An antibody Fv against a bacterial DUF3892 domain

The surface this antibody covers on its target, a bacterial DUF3892 domain-containing protein, takes in a short helix, several strands and a loop. The helix offers small side chains and backbone groups with an aspartate beside them, the strands display tryptophans, and the loop presents a proline near a leucine. Nothing here is measured in a laboratory: structures are modelled, and each effect is judged from the predicted interface.

The target sequence is: MADARVTCISKPNPQSPHEHITHLGNPAADWMWTREQVIQSIDAKTNTFYVLDPSTGKRADIGVVRDAGKAPYLRTHADGRWNNNLLALNQCPL

The starting antibody is: VH: EVQLQQFGAELVKPGASVKISCKASGYTFTDYNMDWVKQSHGKSLEWIGDIDPVDGDTVYNQKFKGKATLTVDKSSSTAYMELRSLTSEDTAIYYCARKKGSGLDHWGQGTSVTVSS VL: DIVMTQSPSSLSVSAGEKVTMSCKSSQSIYKDVPQADLLAWYQQKPGQPPKLLISGASKRASGVPDRFTGSGSGTDFTLTISSVQAEDLAVYYCQNNKDRRGTFGAGTKLELK

The two are predicted to dock like this:
Amino acid sequence: MADARVTCISKPNPQSPHEHITHLGNPAADWMWTREQVIQSIDAKTNTFYVLDPSTGKRADIGVVRDAGKAPYLRTHADGRWNNNLLALNQCPL
Amino acid sequence: EVQLQQFGAELVKPGASVKISCKASGYTFTDYNMDWVKQSHGKSLEWIGDIDPVDGDTVYNQKFKGKATLTVDKSSSTAYMELRSLTSEDTAIYYCARKKGSGLDHWGQGTSVTVSS
Amino acid sequence: DIVMTQSPSSLSVSAGEKVTMSCKSSQSIYKDVPQADLLAWYQQKPGQPPKLLISGASKRASGVPDRFTGSGSGTDFTLTISSVQAEDLAVYYCQNNKDRRGTFGAGTKLELK
Repeated sequence: MADARVTCISKPNPQSPHEHITHLGNPAADWMWTREQVIQSIDAKTNTFYVLDPSTGKRADIGVVRDAGKAPYLRTHADGRWNNNLLALNQCPL
Repeated sequence: EVQLQQFGAELVKPGASVKISCKASGYTFTDYNMDWVKQSHGKSLEWIGDIDPVDGDTVYNQKFKGKATLTVDKSSSTAYMELRSLTSEDTAIYYCARKKGSGLDHWGQGTSVTVSS
Repeated sequence: DIVMTQSPSSLSVSAGEKVTMSCKSSQSIYKDVPQADLLAWYQQKPGQPPKLLISGASKRASGVPDRFTGSGSGTDFTLTISSVQAEDLAVYYCQNNKDRRGTFGAGTKLELK
């Protein structure tokens, strides 16, 4: 089981919401996974994923959001609340 | 364009301490861990430790615990290594190197530390 | 700690010959994220810092000639130079990088006859 830091995301536009994130990655650790791979890994409890705030070092874990009738997507949470730390990440390199 | 700048030489006396700097440029300093590597003249590479520049968290080779202290200054994109209680066994070239995935993809030119008795 | 054992300690070959060298880890260095063996190979020429040749056991770094090939998995790794050239005279090191612990092998010195 790995505890993997995410440092980049892929989405179509800077204004794209969490639901439009297609990839999560860490170029410094040489990986980029599809959101489906990350969701599958979280659901299977094989790996955990998180974001760090580079200025404070504070951690936010990545979880799966499941709204009835909609495709699941990924979002960060801390202190029992969802937050937007995942959206603040830079675009993954192509 | 990634560069790791180290100064070339330090001459120090036994028992003293030295602090070596490694100035990073050409990339986002907080995205990559920095490793430090020792090489005595004519000898193999020895890994000293790794520092995460986000929070200053370190992992050390057990051989260098108590000898080396790794720090960073995020505002200047500079990594530091302090060597304490120097002896002749500490005479070596010391490299900083950026960690990317499973490898150290950029290296400083090294700082030669000479401990004269 | 993971121990990296390189063999042989030195090789002497003629230009144009194929060279192989071994690196063995004391335990697996595979990680599920990024689904790779966290092994690197370096070339160090006299008076220079090391240069990354291979990461992820088999991924050639940018600018490294095709004659350099990394292979192996689990605990047994090999660096191959398909046709040795004069500029390949160097010491070659392997390094594990699992769990932020970047331990090196002792090196294999390549000499030309």

Residues are numbered sequentially along each chain, not by an antibody convention. At the outset, heavy-chain Tyr32, Lys100 and Gly101 meet the target's helix around Ala28. Heavy-chain Val54 rests against target Leu52 and Pro54, and framework Lys74 of the same chain hydrogen-bonds to the Pro54 backbone. Light-chain Val33, Pro34 and Gln35 cover target Trp31 and Trp33. Each mutant is made from, and compared with, the best design so far, called the parent.

The first mutant changes heavy-chain Lys100 to Tyr and light-chain Pro34 to Ile, and it ranks lower. In the parent, Lys100 of CDR-H3 forms a salt bridge with target Asp30, hydrogen-bonds to the backbone of Pro27 and lies against Ala28, while Pro34 of CDR-L1 touches target Trp31. The mutant cannot be placed reliably on the target. Tyrosine lacks the charge for the salt bridge and isoleucine lacks proline's backbone restraint, so either could be responsible.

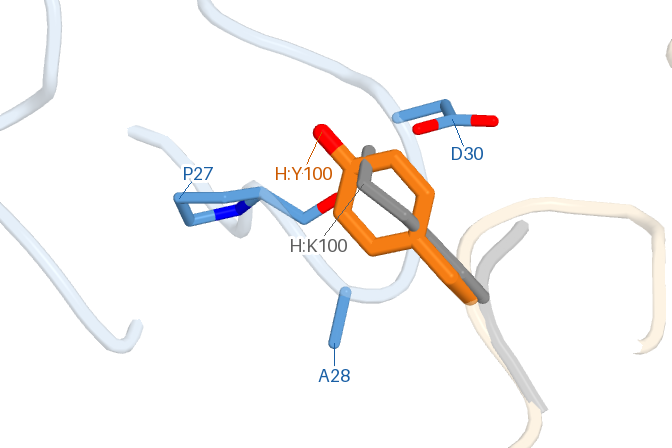
Heavy-chain Lys100 to Tyr, overlaid on the parent's pose near target Pro27, Ala28 and Asp30, with the old side chain gray, the new one orange and target residues blue. The close-ups each come from a single predicted structure, whose polar contacts are dashed; the text goes by what most predictions agree on, which may be fewer bonds.

Heavy-chain Tyr32 to Ser with light-chain Pro34 to Asp comes out behind in the prediction. The modelled binding mode is uncertain, but serine removes the CDR-H1 ring that leans on target Ala28, and aspartate puts a charge where proline meets target Trp31. Both plausibly sacrifice nonpolar contact.

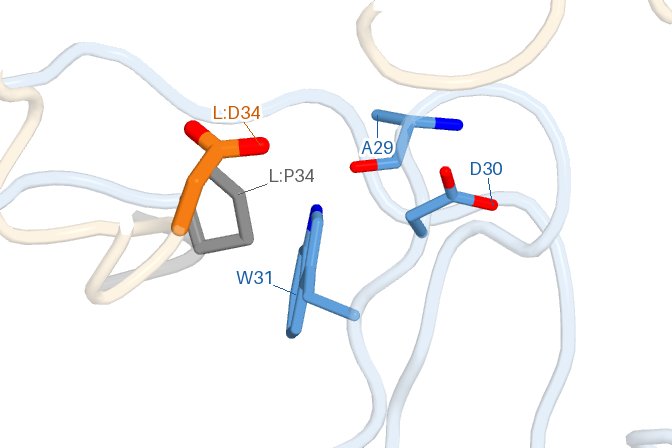
Light-chain Pro34 to Asp, overlaid on the parent's pose beside target Ala29, Asp30 and Trp31.

With heavy-chain Val54 to Trp and Lys100 to Asn, predicted binding is weaker. No dependable pose emerges. Tryptophan may crowd the place where Val54 of CDR-H2 meets target Leu52 and Pro54, and the short, neutral asparagine cannot reproduce lysine's salt bridge with target Asp30.

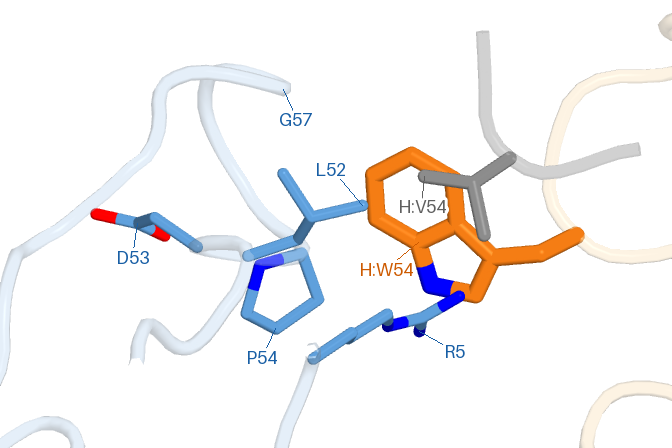
Heavy-chain Val54 to Trp near target Arg5, Leu52, Pro54 and Gly57.

Light-chain Val33 to Ile with Gln35 to Lys outperforms the parent in silico. Val33 touches target Ala2, Ala4, Trp31, Trp33 and Asn47; isoleucine gives up the alanines, keeps the rest and reaches Phe49. Lys35 lies against target Trp33, as glutamine did. New hydrogen bonds also appear, a backbone one linking heavy-chain Thr30 with target Arg5 and another joining light-chain Asp32 to target Asn47. A slightly longer aliphatic side chain may fit the aromatic patch better, though its effect cannot be separated from the lysine's. Both mutations are carried forward.

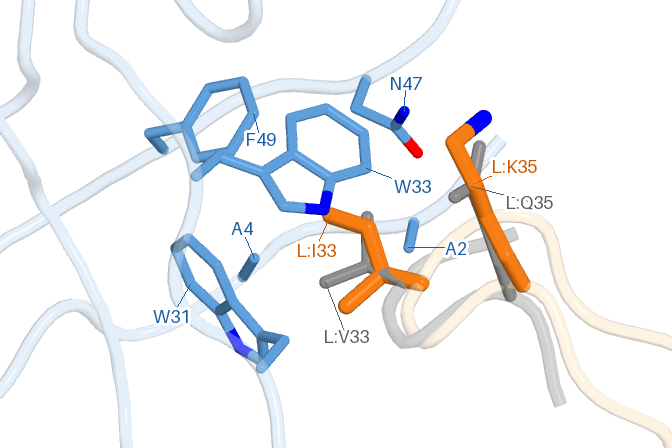
Light-chain Val33 to Ile and Gln35 to Lys beside target Trp31, Trp33, Asn47 and Phe49.

Heavy-chain Val54 to Gly with Lys100 to Arg underperforms this new parent in silico, and its position on the target is unresolved. Glycine removes the side chain that meets target Leu52 and Pro54. Arginine keeps a positive charge for target Asp30, but its broad, flat tip may not reproduce lysine's geometry. Either change could account for the loss.

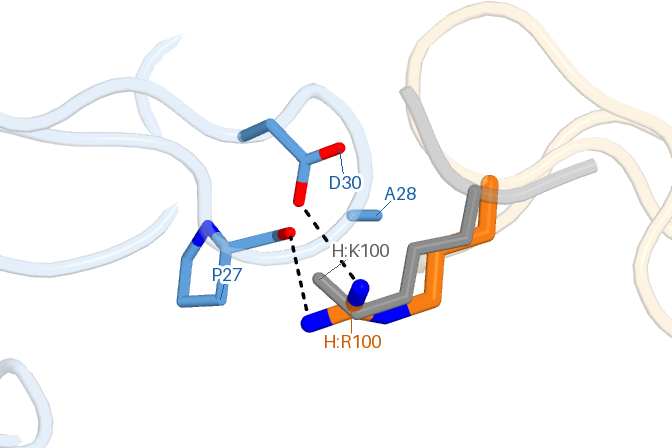
Heavy-chain Lys100 to Arg near target Pro27, Ala28 and Asp30.

The mutant bearing heavy-chain Tyr32 to Phe and Lys100 to Pro ranks far lower. There is no trustworthy pose to inspect. Phenylalanine keeps the ring next to target Ala28 and drops only a hydroxyl. Proline is the more drastic change, removing the amine that engages target Pro27 and Asp30 and constraining CDR-H3, but the pair does not isolate it.

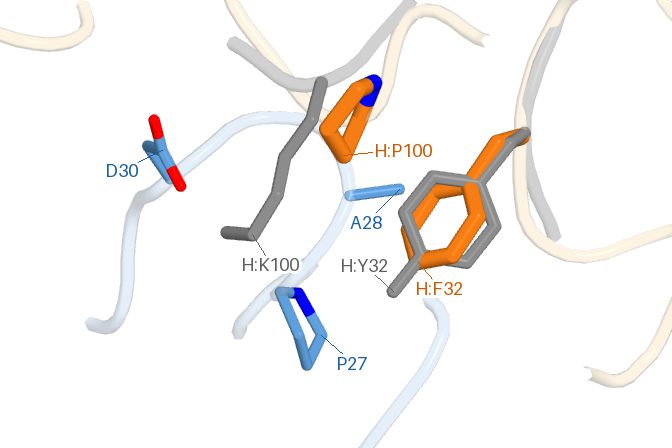
Heavy-chain Lys100 to Pro and Tyr32 to Phe, overlaid on the parent's pose near target Pro27, Ala28 and Asp30.

Pairing heavy-chain Tyr32 to Phe with light-chain Ile33 to Phe is predicted to be very harmful. The model settles on no clear arrangement. A rigid ring may not fit where isoleucine nestles among target Trp31, Trp33, Asn47 and Phe49. Yet Phe32 is shared with the previous mutant, so the missing hydroxyl could matter too.

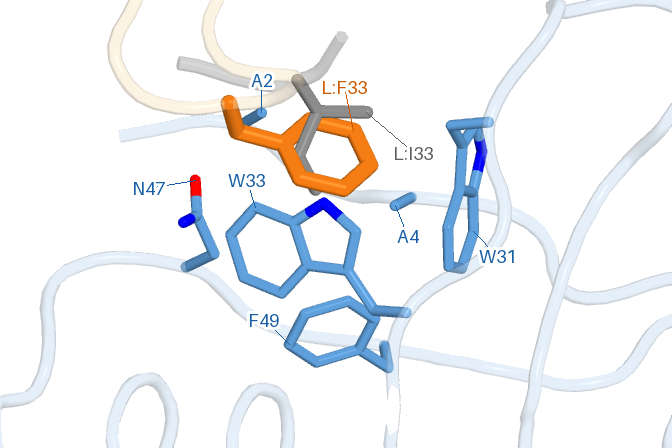
Light-chain Ile33 to Phe beside target Trp31, Trp33, Asn47 and Phe49.

Heavy-chain Thr30 to Ile with light-chain Ile33 to Tyr comes out far behind in the prediction, with no convincing placement. The link from Thr30 in CDR-H1 to target Arg5 involves backbone, so it need not depend on threonine, although isoleucine makes the site larger and less polar. Tyr33 again brings a ring to the target's aromatic patch, where crowding is a possible cause.

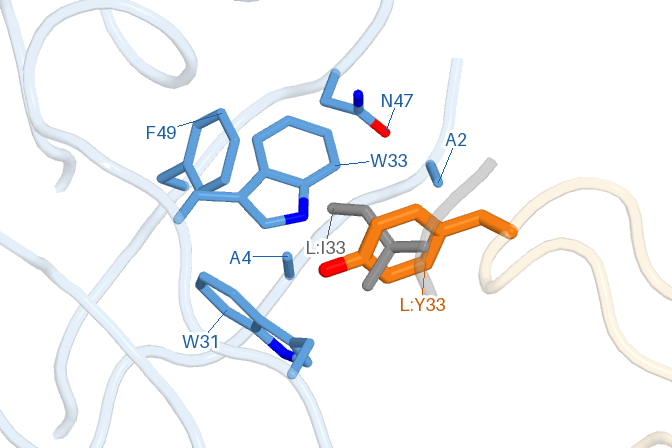
Light-chain Ile33 to Tyr beside target Trp31, Trp33, Asn47 and Phe49.

On its own, heavy-chain Gly101 to Tyr makes predicted binding much weaker. Gly101 forms a backbone-to-backbone hydrogen bond with target Ala28, and the mutant has no well-defined pose. This close approach to the helix probably leaves little room for a bulky side chain, or relies on glycine's conformational freedom.

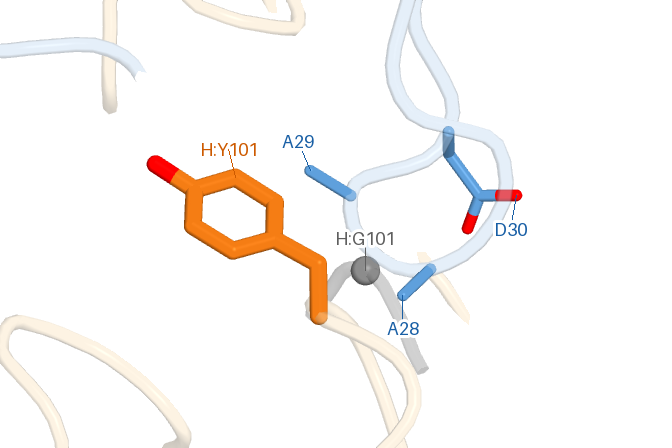
Heavy-chain Gly101 to Tyr near target Ala28, Ala29 and Asp30.

Heavy-chain Asp52 to Glu, also alone, is predicted to be helpful. This CDR-H2 aspartate only grazes target Arg5 and Leu52, and glutamate adds just a light touch on Tyr50. Elsewhere, heavy-chain Val54 gains contact with target Arg5, heavy-chain Asp55 with target Gly57, and light-chain Ile33 with target Ala4. Glutamate's own contacts hardly explain the gain; the longer side chain may let its neighbours settle closer. Glu52 joins the parent.

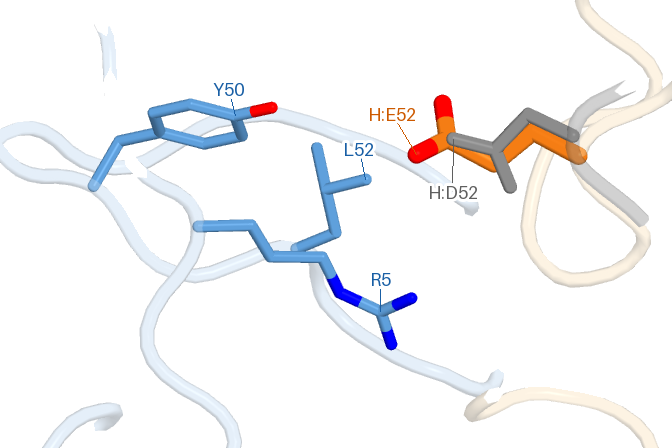
Heavy-chain Asp52 to Glu near target Arg5, Tyr50 and Leu52.

The same lengthening in CDR-H1, heavy-chain Asp31 to Glu, is predicted to be harmless, ranking about level with the parent. Asp31 has by now a salt bridge with target Arg5, which glutamate trades for contact with Thr7. That bridge therefore seems replaceable, but with no clear gain the parent keeps Asp31.

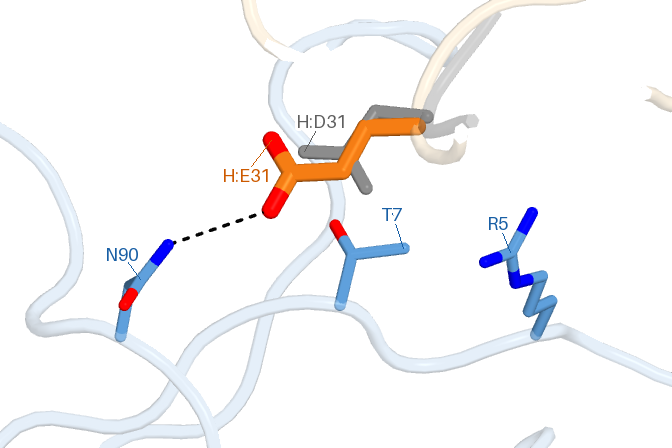
Heavy-chain Asp31 to Glu near target Arg5, Thr7 and Asn90.

Heavy-chain Asp55 to Phe with light-chain Ile33 to Val ranks far lower. How this mutant would sit is unclear. Phenylalanine puts a wholly nonpolar ring where CDR-H2 meets target Gly57, and valine may give up the reach to target Phe49. Valine is accommodated in the starting design, which casts some suspicion on Phe55 without settling the matter.

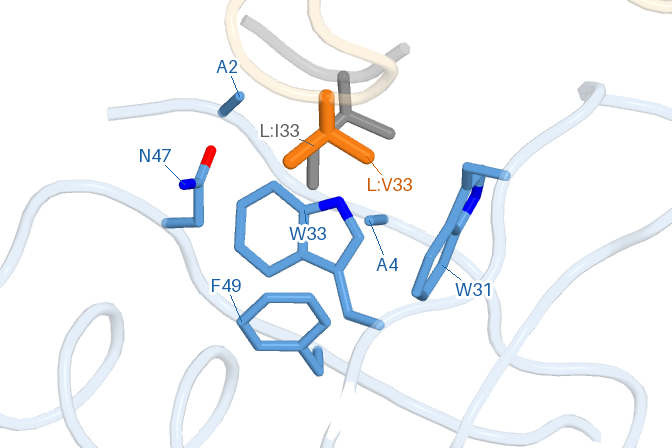
Light-chain Ile33 to Val beside target Ala4, Trp31, Trp33, Asn47 and Phe49.

Heavy-chain Asp31 to Ser with Gly101 to Ile underperforms by a wide margin in silico. Ser31 loses the salt bridge and merely brushes target Arg5, Thr7 and Ala28. Ile101 keeps the backbone hydrogen bond to target Ala28 and adds contact with Ala29. Heavy-chain Ser102 gains a hydrogen bond to target Asp30, while light-chain Lys35 leaves target Trp33. New contacts thus need not mean a better design. Since Glu31 forgoes the salt bridge without harm and Tyr101 alone is costly, bulk at position 101 is the likelier cause, though Ser31 may contribute.

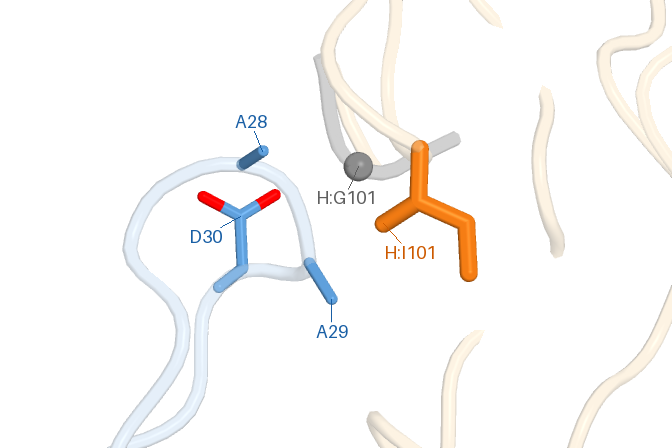
Heavy-chain Gly101 to Ile near target Ala28, Ala29 and Asp30.

Heavy-chain Asp55 to His with light-chain Lys31 to Glu comes out ahead in the prediction. Where aspartate simply rests against target Gly57, histidine also hydrogen-bonds to its backbone and reaches Leu52. Light-chain Lys31 skims target Met1 and Ala2, and Glu31 makes no lasting contact. Heavy-chain Thr30 now meets target Pro54, while the contacts of heavy-chain Val54 with target Arg5 and light-chain Ile33 with target Ala4 lapse. A ring that can also hydrogen-bond, as phenylalanine cannot, plausibly suits this site, but the light-chain charge reversal may share the credit. Both mutations are kept.

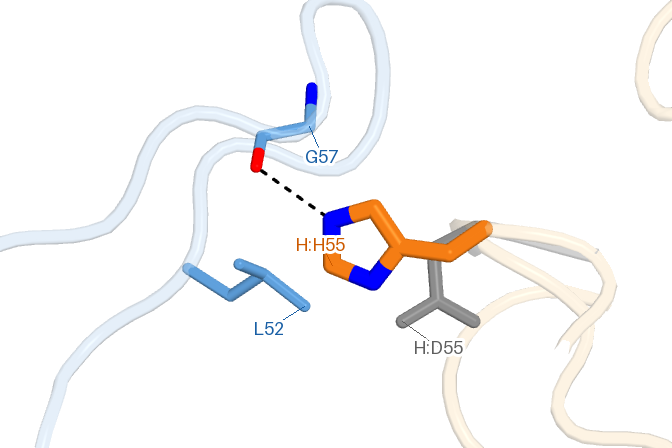
Heavy-chain Asp55 to His near target Leu52 and Gly57, with the previous parent overlaid on the new pose.

Light-chain Ile33 to Asp, without any other change, is predicted to be very harmful. The fit against target Trp31, Trp33, Asn47 and Phe49 gives way to an uncertain pose. A carboxylate is costly to strip of water and offers little to aromatic rings, which suggests that this position needs nonpolar surface.

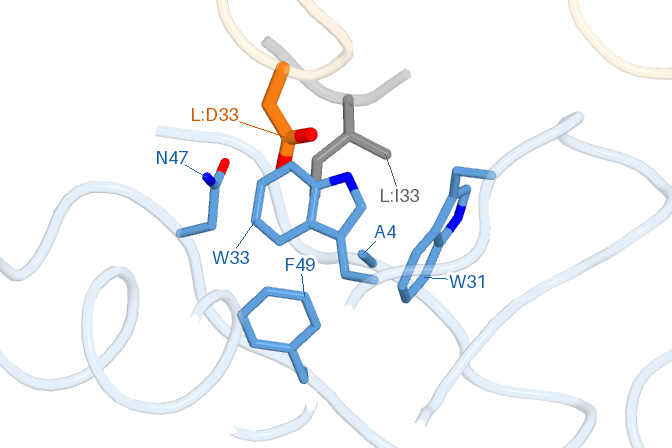
Light-chain Ile33 to Asp, overlaid on the parent's pose beside target Ala4, Trp31, Trp33, Asn47 and Phe49.

For heavy-chain Asp31 to Gln with Val54 to Leu, predicted binding is much weaker, and no reliable complex is modelled. Glutamine removes the negative charge facing target Arg5, a charge that the tolerated glutamate retains. Leucine is longer and branches differently from valine, so it may sit poorly against target Leu52 and Pro54. Their shares are unknown.

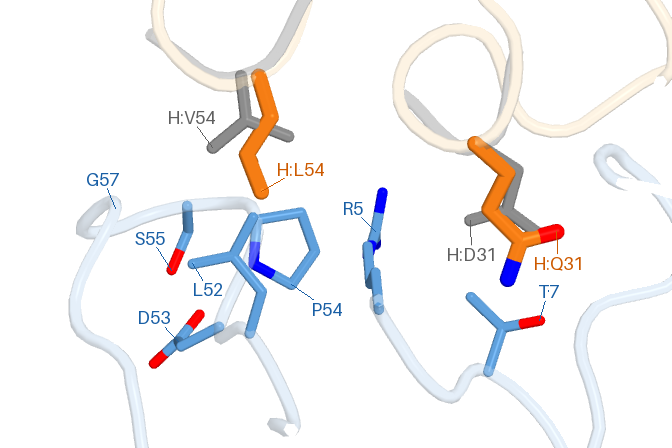
Heavy-chain Asp31 to Gln and Val54 to Leu, overlaid on the parent's pose near target Arg5, Thr7, Leu52 and Pro54.

Heavy-chain Thr30 to Arg with Ser102 to Asp ranks far below the parent. Its placement is doubtful, but both mutations bring like charges together. Arg30 replaces a small residue that touches target Pro54 and is linked to target Arg5, and Asp102 replaces a CDR-H3 serine lying just within reach of target Asp30. Repulsion at either site is a reasonable inference.

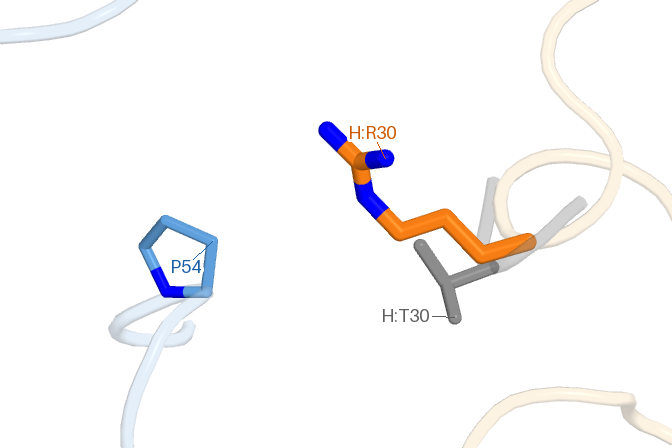
Heavy-chain Thr30 to Arg near target Pro54.

The best design overall carries heavy-chain Asp52 to Glu and Asp55 to His, and light-chain Lys31 to Glu, Val33 to Ile and Gln35 to Lys. It ranks far higher than the start, and its interface is predicted with confidence.

Its sequence is: VH: EVQLQQFGAELVKPGASVKISCKASGYTFTDYNMDWVKQSHGKSLEWIGDIEPVHGDTVYNQKFKGKATLTVDKSSSTAYMELRSLTSEDTAIYYCARKKGSGLDHWGQGTSVTVSS VL: DIVMTQSPSSLSVSAGEKVTMSCKSSQSIYEDIPKADLLAWYQQKPGQPPKLLISGASKRASGVPDRFTGSGSGTDFTLTISSVQAEDLAVYYCQNNKDRRGTFGAGTKLELK

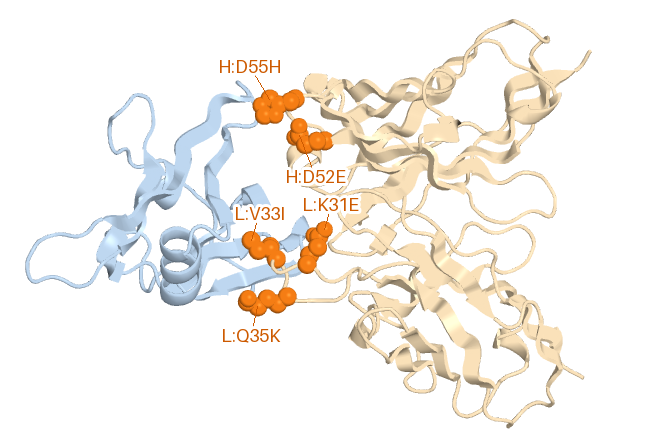
The whole final complex, with the target pale blue, the antibody pale orange and side chains that differ from the start as orange spheres.

Against the target's aromatic patch of Trp31, Trp33 and Phe49, the predictions favor a medium-sized aliphatic residue, isoleucine, at light-chain 33, flanked by Asp32 bonding to target Asn47 and Lys35 lying along target Trp33. At the target's helix they favor glycine at heavy-chain 101 for a close backbone approach to Ala28, with heavy-chain Tyr32 alongside and Lys100 engaging target Pro27 and Asp30. Around target Leu52, Pro54 and Gly57, they favor a compact heavy-chain Val54, a ring able to hydrogen-bond at 55 and glutamate at 52, with Lys74 reaching the target's backbone. Near target Arg5, they favor a small heavy-chain Thr30 and either acidic residue at 31.

The clearest things to avoid in these predictions are a negative charge at light-chain 33 and bulk at heavy-chain 101, each costly by itself. Rings at light-chain 33, like charges facing target Arg5 or Asp30, and replacements of heavy-chain Tyr32, Val54 or Lys100 also appear disfavored, though that evidence comes only from paired mutations.